# An antibody Fv against a Spirochaetota ACT domain-containing protein

Target, an ACT domain-containing protein from Spirochaetota (possibly a single domain of it): MPKQISVFAENRPGKIERISGILGRNNINMRAITISDSGDYGIIKILADKPVDGCNALKAEGVAATLKDIVALRIDDSPGGLHKASSVLAKNDINVDDAYGFTIRESNEAVFVFQVKDTKLTEKVLQDAGFRILGDNELYLL

Starting Fv: VH: EVKLEESGGGLVQPGGSLKLSCAASGFTIDEYHMSWVRQTPDKRLELVAATFANEDFTYYPDSVKGRFTISRDRAKNTLYLQMSSLKSEDTAMYYCTRNEDIDTLFLEYWGQGTLVTVSA VL: DIVMTQSQKFMSTSVGDRVTVTCKASQNVRRLLAWYQQKPGQSPKGLIYSATSRASGVPDRFIGSGSGTDFTLTISNVQSGDLAEYFCQQYYSLPHTFGAGTKLELK

Predicted complex (target, then binder):
């Protein structure tokens, strides 16, 4: 089951600089990053090549961080690709708590990452519908 | 009405363990940030554990990291603090707290506290 | 860690007076500062959040002000029920640290 790093971030300047510095000094490459603002604080979500090592490096510096299981799809980067996946999830009453996507450099494909309550069920549902699910190494080594 | 009721405090020897409970009513503990704040005999306040809704982040200051564990029991609507390797400096009144809502870190609600005494 | 300093441990006042409790942060905490009131034998109670906003049920004679590093809690028309200990807290950066408290007493 692939992992995402989730970071509790104080709502101040330099939070990205600090997090990226810690990960960079520990030779951890960030594939994708998203930030959501929740008023007094924010949440930073990071897709890394070495998520366990990255999370541990952040914790060693006193950063509140955790690993979250995610579901990752690789699909054609064409109109309607995400809609097909989201329709399958809706049919199966699977709520998506968060999602983000990125394109693969020099490819006609995209990766969509879903944060859901039941990752095993969601992977099975999407696999049964013919979607290509990315495992740990496939995702981390893009 | 929001209520927080702590229990499980008591007298313990150094190196010992205790598990504190905070029974919550008037809200569902999953939906709020919750924490434990202690007040030492000299009246100083210190955040000793926090858990954040949605992602279940946890935070511990260096003074207790590795010795204290915060957790939620959603079925019982109860927050716990598992304390181990207790030291005399852990002697304090322990308060369960809840923030105002998901967007704030202001500790609007406090329980009555439970006393932990660690003596040689 | 951000150190919160309440320079006066005790303050004497009289009913009807105006008193100002100060709090200084060792770093800029913007407006992410709270005040708590603790009466003898009771748990702390939230009083002010975001430096200036009164928590629910707090009388308007309690006035929070400041931003950055210098903050004040002003109590106008002091009542006997206001005789308590007052703590500031920053929640800008973990750990969310408290001041040592200022105890308000009758003359």
């Amino acid at each position: 089951m692939p992992k995402q790093i989730s970071v509790f971030a104080e709502n101040r300047p330099g939070k990205i600089e600090r997090i990226s510095g810690i990960l960079g000094r520990n030779n951890i490459n960030m594939r994708a990053i998203t930030i959501s603002d929740s008023g007094d604080y924010g949440i930073i979500k990071i897709l890394a090549d070495k998520p366990v090592d990255g999370c541990n490096a952040l914790k060693a510096e006193g950063v509140a961080a955790t690993l979250k299981d995610i579901v990752a799809l690789r699909i054609d980067d064409s109109p309607g690709g995400l809609h097909k996946a989201s329709s399958v999830l809706a049919k199966n009453d699977i709520n998506v708590d968060d999602a983000y996507g990125f394109t693969i450099r020099e490819s006609n494909e995209a990766v969509f990452v879903f944060q859901v309550k039941d990752t095993k069920l969601t992977e099975k549902v999407l696999q049964d519908a013919g979607f290509r699910i990315l495992g740990d190494n496939e995702l981390y080594l893009l | 009405e929001v209520k927080l009721e702590e229990s499980g405090g008591g007298l313990v020897q150094p190196g010992g363990s205790l598990k504190l409970s905070c029974a919550a009513s008037g809200f569902t503990i999953d939906e709020y940030h919750m924490s434990w704040v202690r007040q030492t005999p000299d009246k100083r306040l210190e955040l000793v554990a926090a858990t954040f809704a949605n992602e279940d982040f946890t935070y511990y200051p260096d003074s207790v990291k590795g010795r204290f564990t915060i957790s939620r029991d959603r079925a019982k609507n109860t927050l716990y603090l598992q304390m181990s390797s207790l030291k005399s400096e852990d002697t304090a009144m322990y308060y369960c707290t809840r923030n105002e809502d998901i967007d704030t870190l202001f500790l609007e609600y406090w329980g009555q506290g439970t006393l932990v005494t660690v003596s040689a | 860690d951000i150190v919160m300093t309440q320079s006066q441990k005790f303050m004497s006042t009289s009913v009807g007076d105006r008193v100002t409790v100060t709090c200084k942060a060792s770093q800029n905490v913007r407006r992410l500062l709270a005040w708590y009131q603790q009466k003898p034998g009771q748990s702390p109670k939230g009083l002010i959040y975001s430096a200036t906003s009164r928590a629910s049920g707090v009388p308007d004679r309690f006035i929070g002000s400041g931003s950055g590093t210098d903050f004040t809690l002003t109590i106008s028309n002091v009542q006997s029920g206001d005789l308590a200990e007052y703590f500031c807290q920053q929640y800008y950066s973990l750990p969310h640290t408290f001041g040592a408290g200022t105890k308000l007493e009758l003359k």

The site centred on target strands carrying Ser6, Phe8, Glu10, Tyr41, Ile43 and Thr66, flanked by loops bearing Arg12 and Asp40. Heavy CDR-H2 lay across the strands, heavy CDR-H3 met Asp40 and Tyr41, and light CDR-L3 reached Glu10 and Arg12. Numbering is sequential along each chain; binder residues are labelled heavy or light, and all others are the target's.

All structures and binding outcomes here came from a model, not from measurement. Each candidate was compared with the template, the best design up to that point.

## The Asp40 loop and neighbouring strands

After heavy D103E/L105Y/F106I and light L32I, the binder showed a predicted loss in affinity. No reliable pose emerged. Heavy Asp103 and Leu105 had both hydrogen-bonded to Asp40, and the leucine had also nestled against Phe8 and Tyr41, where tyrosine may have been too bulky.

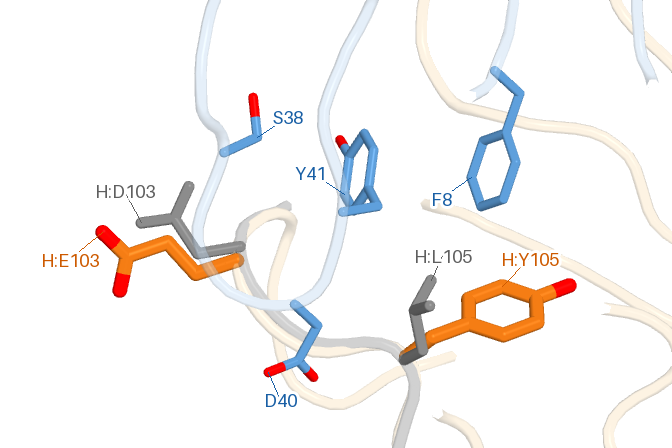
Heavy D103E/L105Y overlaid on the template's pose near Phe8, Ser38, Asp40 and Tyr41, with old side chains gray, new ones orange and target residues blue. Only one of the repeated predictions is pictured each time, with dashes for its possible hydrogen bonds; the description keeps to bonds found in a majority of the models.

For heavy T58I/D103K, the predicted binding outlook was positive. Heavy Lys103 kept the Ser38 contact and the backbone bond to Asp40, while heavy position 58 still only grazed Ala64. Heavy Asp56 gained a salt bridge to Lys68. Removing a negative charge beside Asp40 plausibly helped, and this candidate became the template.

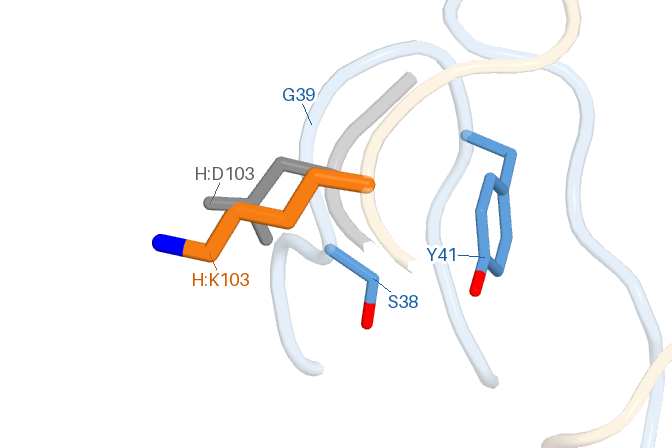
Heavy D103K beside Ser38, Gly39 and Tyr41.

Heavy E55N/F57L with light R30Y/S93D sharply weakened predicted affinity. The model found no dependable pose. Heavy Glu55 had bonded to Ser6, Lys45 and Gln115, and heavy Phe57 had covered the strands. Light Ser93 had bonded to Glu10, which an aspartate might repel.

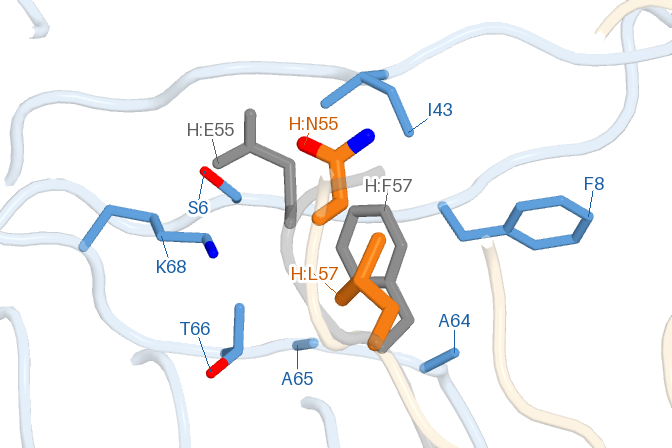
Heavy F57L/E55N with Ser6, Phe8, Ile43, Thr66 and Lys68.

As for heavy Y59S with light Y91V, the binder ended up far worse in predicted binding. Heavy Tyr59 had skimmed Gly62 and light Tyr91 had rested on Asp40. Such modest contacts hardly explained why the pose became uncertain, though the rings may have supported the binder's own loops.

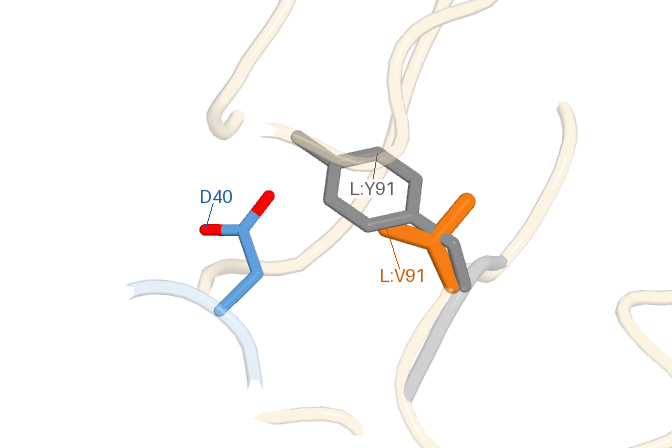
Light Y91V overlaid on the template's pose beside Asp40.

All told, the light L32R/Y92W candidate was predicted to bind much more weakly. Light Arg32 added a salt bridge to Asp40, and light Trp92 extended the contact with Arg12 to Pro13. Heavy Asn54 left Ile43, but the contacts offered little explanation for so large a loss.

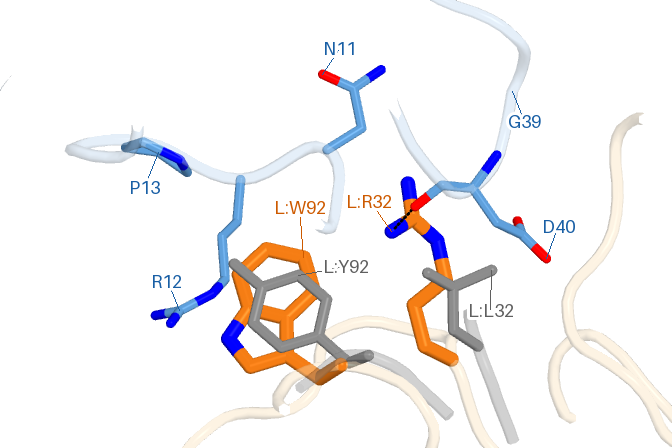
Light Y92W/L32R near Asn11, Arg12, Pro13 and Asp40.

For the binder carrying heavy F57N/I102L/K103I and light R30M, modelled association was disfavored. The Fv moved to another surface, around Lys91 and Lys120. Heavy Asn57 found no lasting partner, suggesting that a polar side chain could not replace phenylalanine on the strands, although any of the mutations could have contributed.

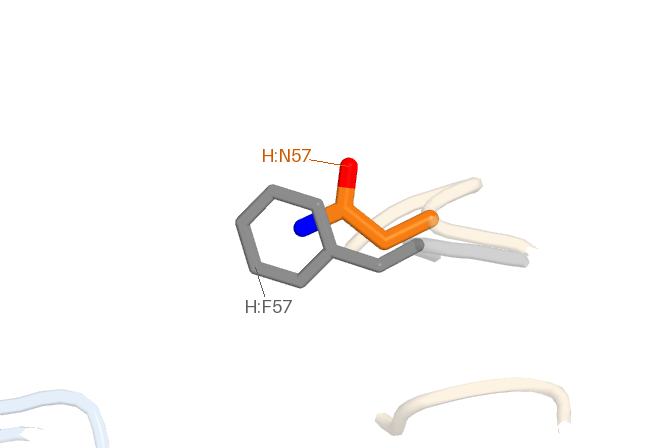
Heavy F57N, with the old binder overlaid on the new pose and no target residue close enough to draw.

After heavy N54K and light L32R, predicted affinity fell. The arginine again paired with Asp40, but heavy Lys54 gave up the asparagine's contacts with Tyr41 and Ile43, and heavy Asp56 lost its salt bridge. The new ion pair apparently did not compensate.

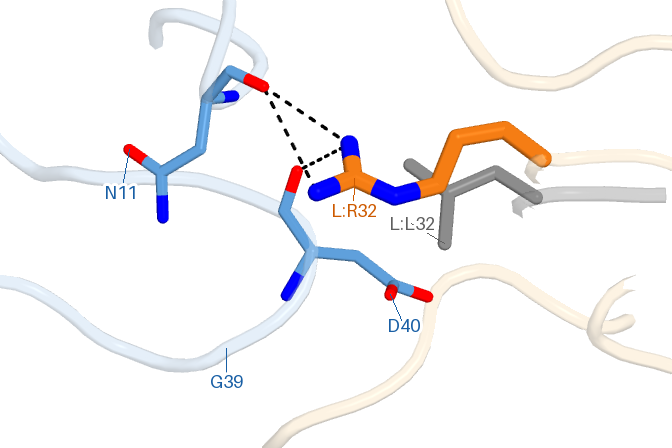
Light L32R beside Asn11, Gly39 and Asp40.

## The Ser6 and Phe8 face

The predicted outlook for heavy F52Y/E55Q was neutral. Heavy Tyr52 lay on Phe8 as phenylalanine had. Heavy Gln55 kept the bond to Ser6 but lost those to Lys45 and Gln115, suggesting that the Lys45 salt bridge was dispensable. The template stayed.

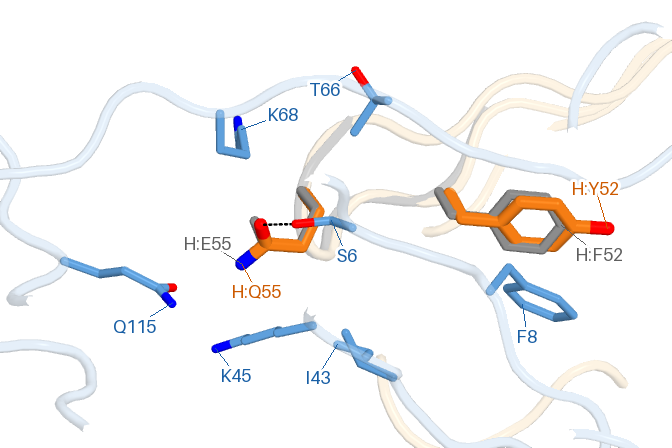
Heavy E55Q/F52Y near Ser6, Phe8, Lys45 and Gln115.

Heavy H33N/E55Q/F57V/T104S improved predicted affinity and became the template. Heavy Asn33 preserved the hydrogen bond to Tyr41, and heavy Ser104 remained peripheral. Heavy Val57 covered less surface than phenylalanine, while heavy Gln55 bonded to Gln4, Ser6, Asp98 and Gln115. The smaller neighbour may have let this amide, both a donor and an acceptor, settle among those polar groups.

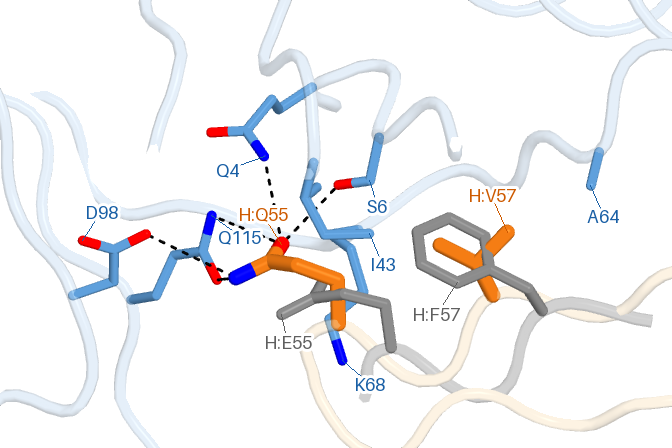
Heavy E55Q/F57V with Gln4, Ser6, Ala64, Asp98 and Gln115.

As for heavy I58T with light Y91L, the binder was expected to bind about as well as before. Heavy Thr58 bonded to Thr66 through its backbone, and light Leu91 only brushed Glu10. The template stayed, and this tolerated reversal hinted that heavy D103K had mattered more than T58I earlier.

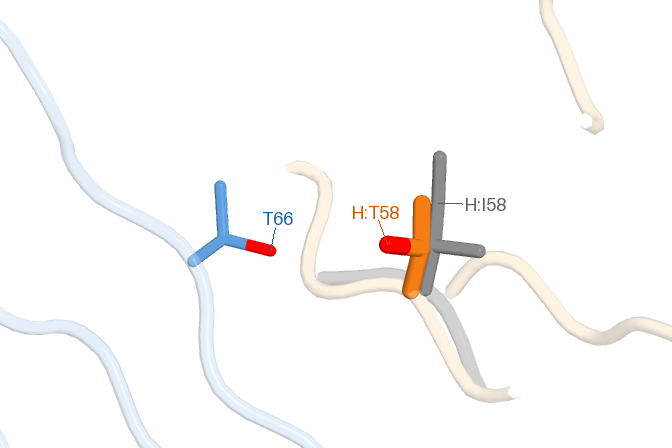
Heavy I58T beside Thr66.

All told, the heavy Q55E/V57F candidate bound more weakly in the model. The restored ring regained Val7, Phe8 and Ile43, but the glutamate lacked the bonds to Gln4 and Asp98, the latter a like charge. This reversal supported heavy Gln55 and Val57 as a pair without separating their effects.

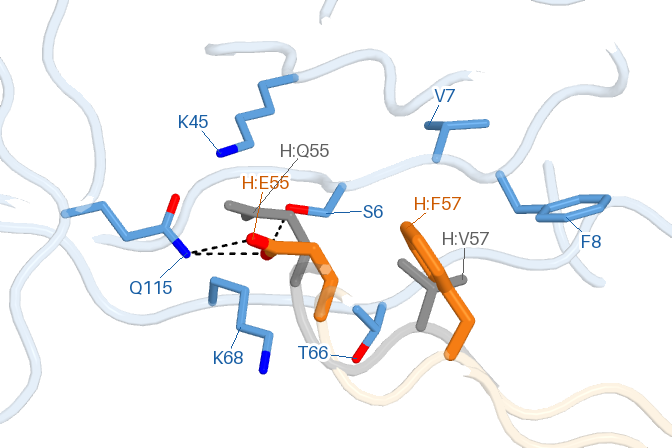
Heavy V57F/Q55E near Ser6, Phe8, Lys45 and Gln115.

With heavy F52I and light Y91L, predicted association was less favorable. Heavy Ile52 still touched Phe8 and Tyr41, but heavy Gln55 lost its bonds to Gln4 and Ser6. Light Leu91, now out of contact, had been tolerated before, so the missing ring at heavy position 52 was the likelier cause.

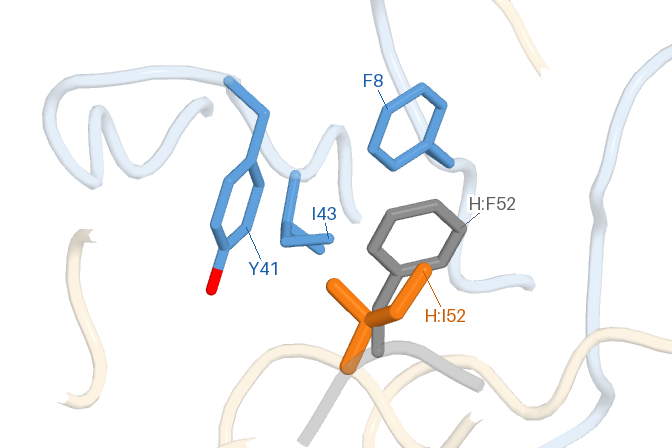
Heavy F52I against Phe8, Tyr41 and Ile43.

## Around Tyr41

After heavy F52W/K103H, the binder showed a large loss in predicted affinity. Heavy Trp52 kept Phe8 and Tyr41, and heavy His103 even added a bond to Ser38. The contacts did not explain the drop; indole bulk or the lost positive charge were possible causes.

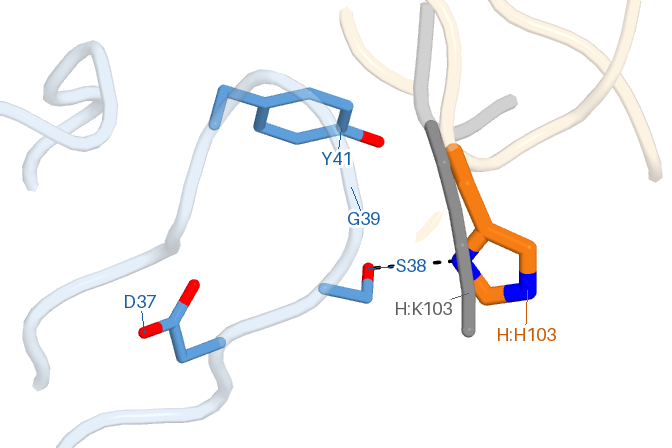
Heavy K103H near Asp37, Ser38, Gly39 and Tyr41.

For heavy N54K/I102D, the computed binding outlook was negative. Heavy Lys54 lost the Ile43 contact, and heavy Gln55 lost its bond to Gln4. Heavy Asp102 kept the backbone bond to Tyr41 but brought negative charge toward an already acidic loop, which may have added to the cost.

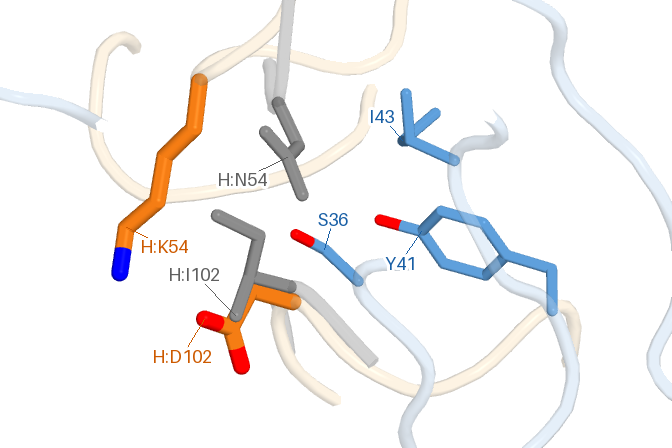
Heavy N54K/I102D near Ser36, Tyr41 and Ile43.

Heavy A53G/E108G strengthened predicted binding and became the template. Neither original residue had held a target contact, and heavy Gly53 only grazed Tyr41. Heavy Asn33 gained packing on Tyr41 and light Tyr92 another bond to Arg12, while heavy Gln55 released Gln4. The benefit was probably indirect, perhaps through loop flexibility or reduced negative charge.

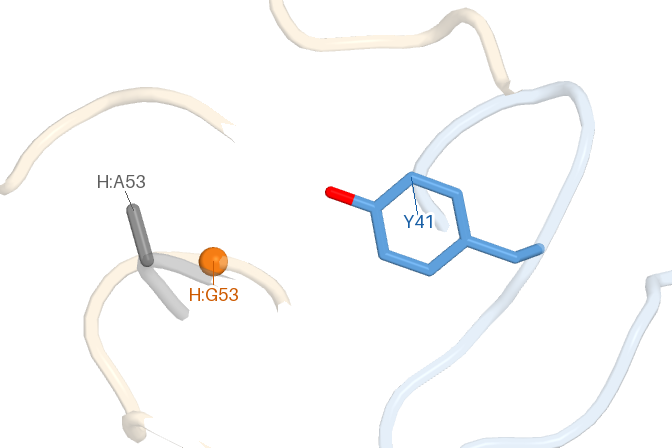
Heavy A53G beside Tyr41.

As for heavy N33S/V57S/I58N/K103I, predicted binding ended up far worse. No credible pose remained. The mutations shortened a partner of Tyr41, put a polar group against Phe8 and Ile43, and removed the charge near Asp40, so no single cause stood out.

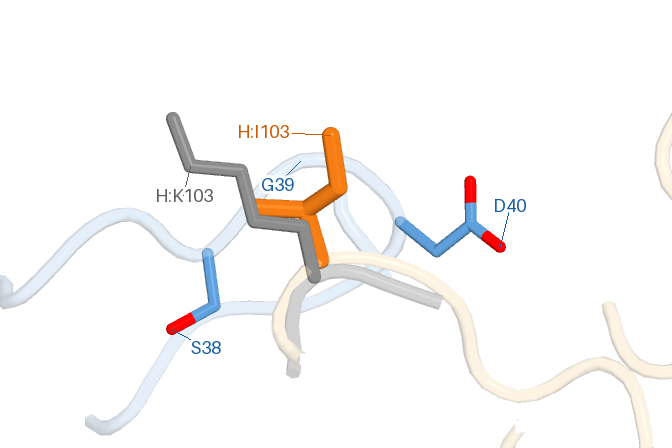
Heavy K103I overlaid on the template's pose near Ser38, Gly39 and Asp40.

## The Glu10 edge

All told, heavy D56F with light L94P was predicted to bind more weakly. Heavy position 56 only brushed Thr66 either way. Light Pro94 touched Glu10 but lost the leucine's packing on Phe8 and its backbone bond to Glu10. Proline has no backbone NH to donate, which probably accounted for the loss.

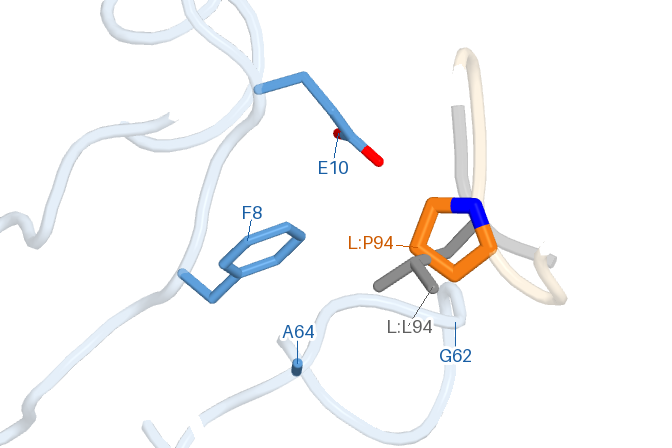
Light L94P near Phe8, Glu10, Gly62 and Ala64.

## The whole interface

The best design carried heavy H33N/A53G/E55Q/F57V/T58I/D103K/T104S/E108G and the original light chain. Its predicted binding was far better than the starting Fv's, with moderate confidence in the modelled interface.

Final Fv: VH: EVKLEESGGGLVQPGGSLKLSCAASGFTIDEYNMSWVRQTPDKRLELVAATFGNQDVIYYPDSVKGRFTISRDRAKNTLYLQMSSLKSEDTAMYYCTRNEDIKSLFLGYWGQGTLVTVSA VL: DIVMTQSQKFMSTSVGDRVTVTCKASQNVRRLLAWYQQKPGQSPKGLIYSATSRASGVPDRFIGSGSGTDFTLTISNVQSGDLAEYFCQQYYSLPHTFGAGTKLELK

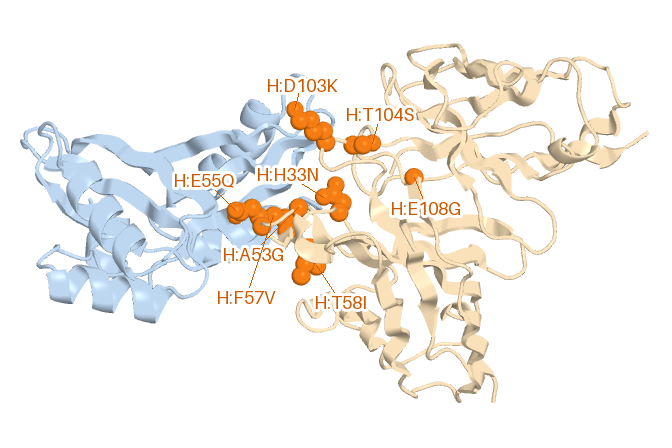
The final complex, with the target pale blue, the binder pale orange and side chains that differ from the start as orange spheres.

The predictions favored nonpolar cover for Phe8 from heavy Phe52, Val57 and Leu105 and light Leu94. Phenylalanine or tyrosine suited heavy position 52, while compact valine at heavy 57 worked best alongside a neutral glutamine at heavy 55, facing Ser6 and Gln115. Tyr41 took hydrogen bonds from heavy Asn33 and the backbone of heavy Ile102. The Asp40 loop was held by backbone bonds from heavy 103 and 105, with lysine preferred at 103. Light Leu94 and His96 bonded to Glu10, and light Tyr92 held Arg12.

The predictions disfavored candidates with small polar residues at heavy 57, isoleucine or tryptophan at heavy 52, lysine at heavy 54, arginine at light 32, proline at light 94, or new acids facing Glu10 and the Asp40 loop. These mutations all came with others, so individual blame remained uncertain. Extra contacts alone did not reliably improve predicted binding.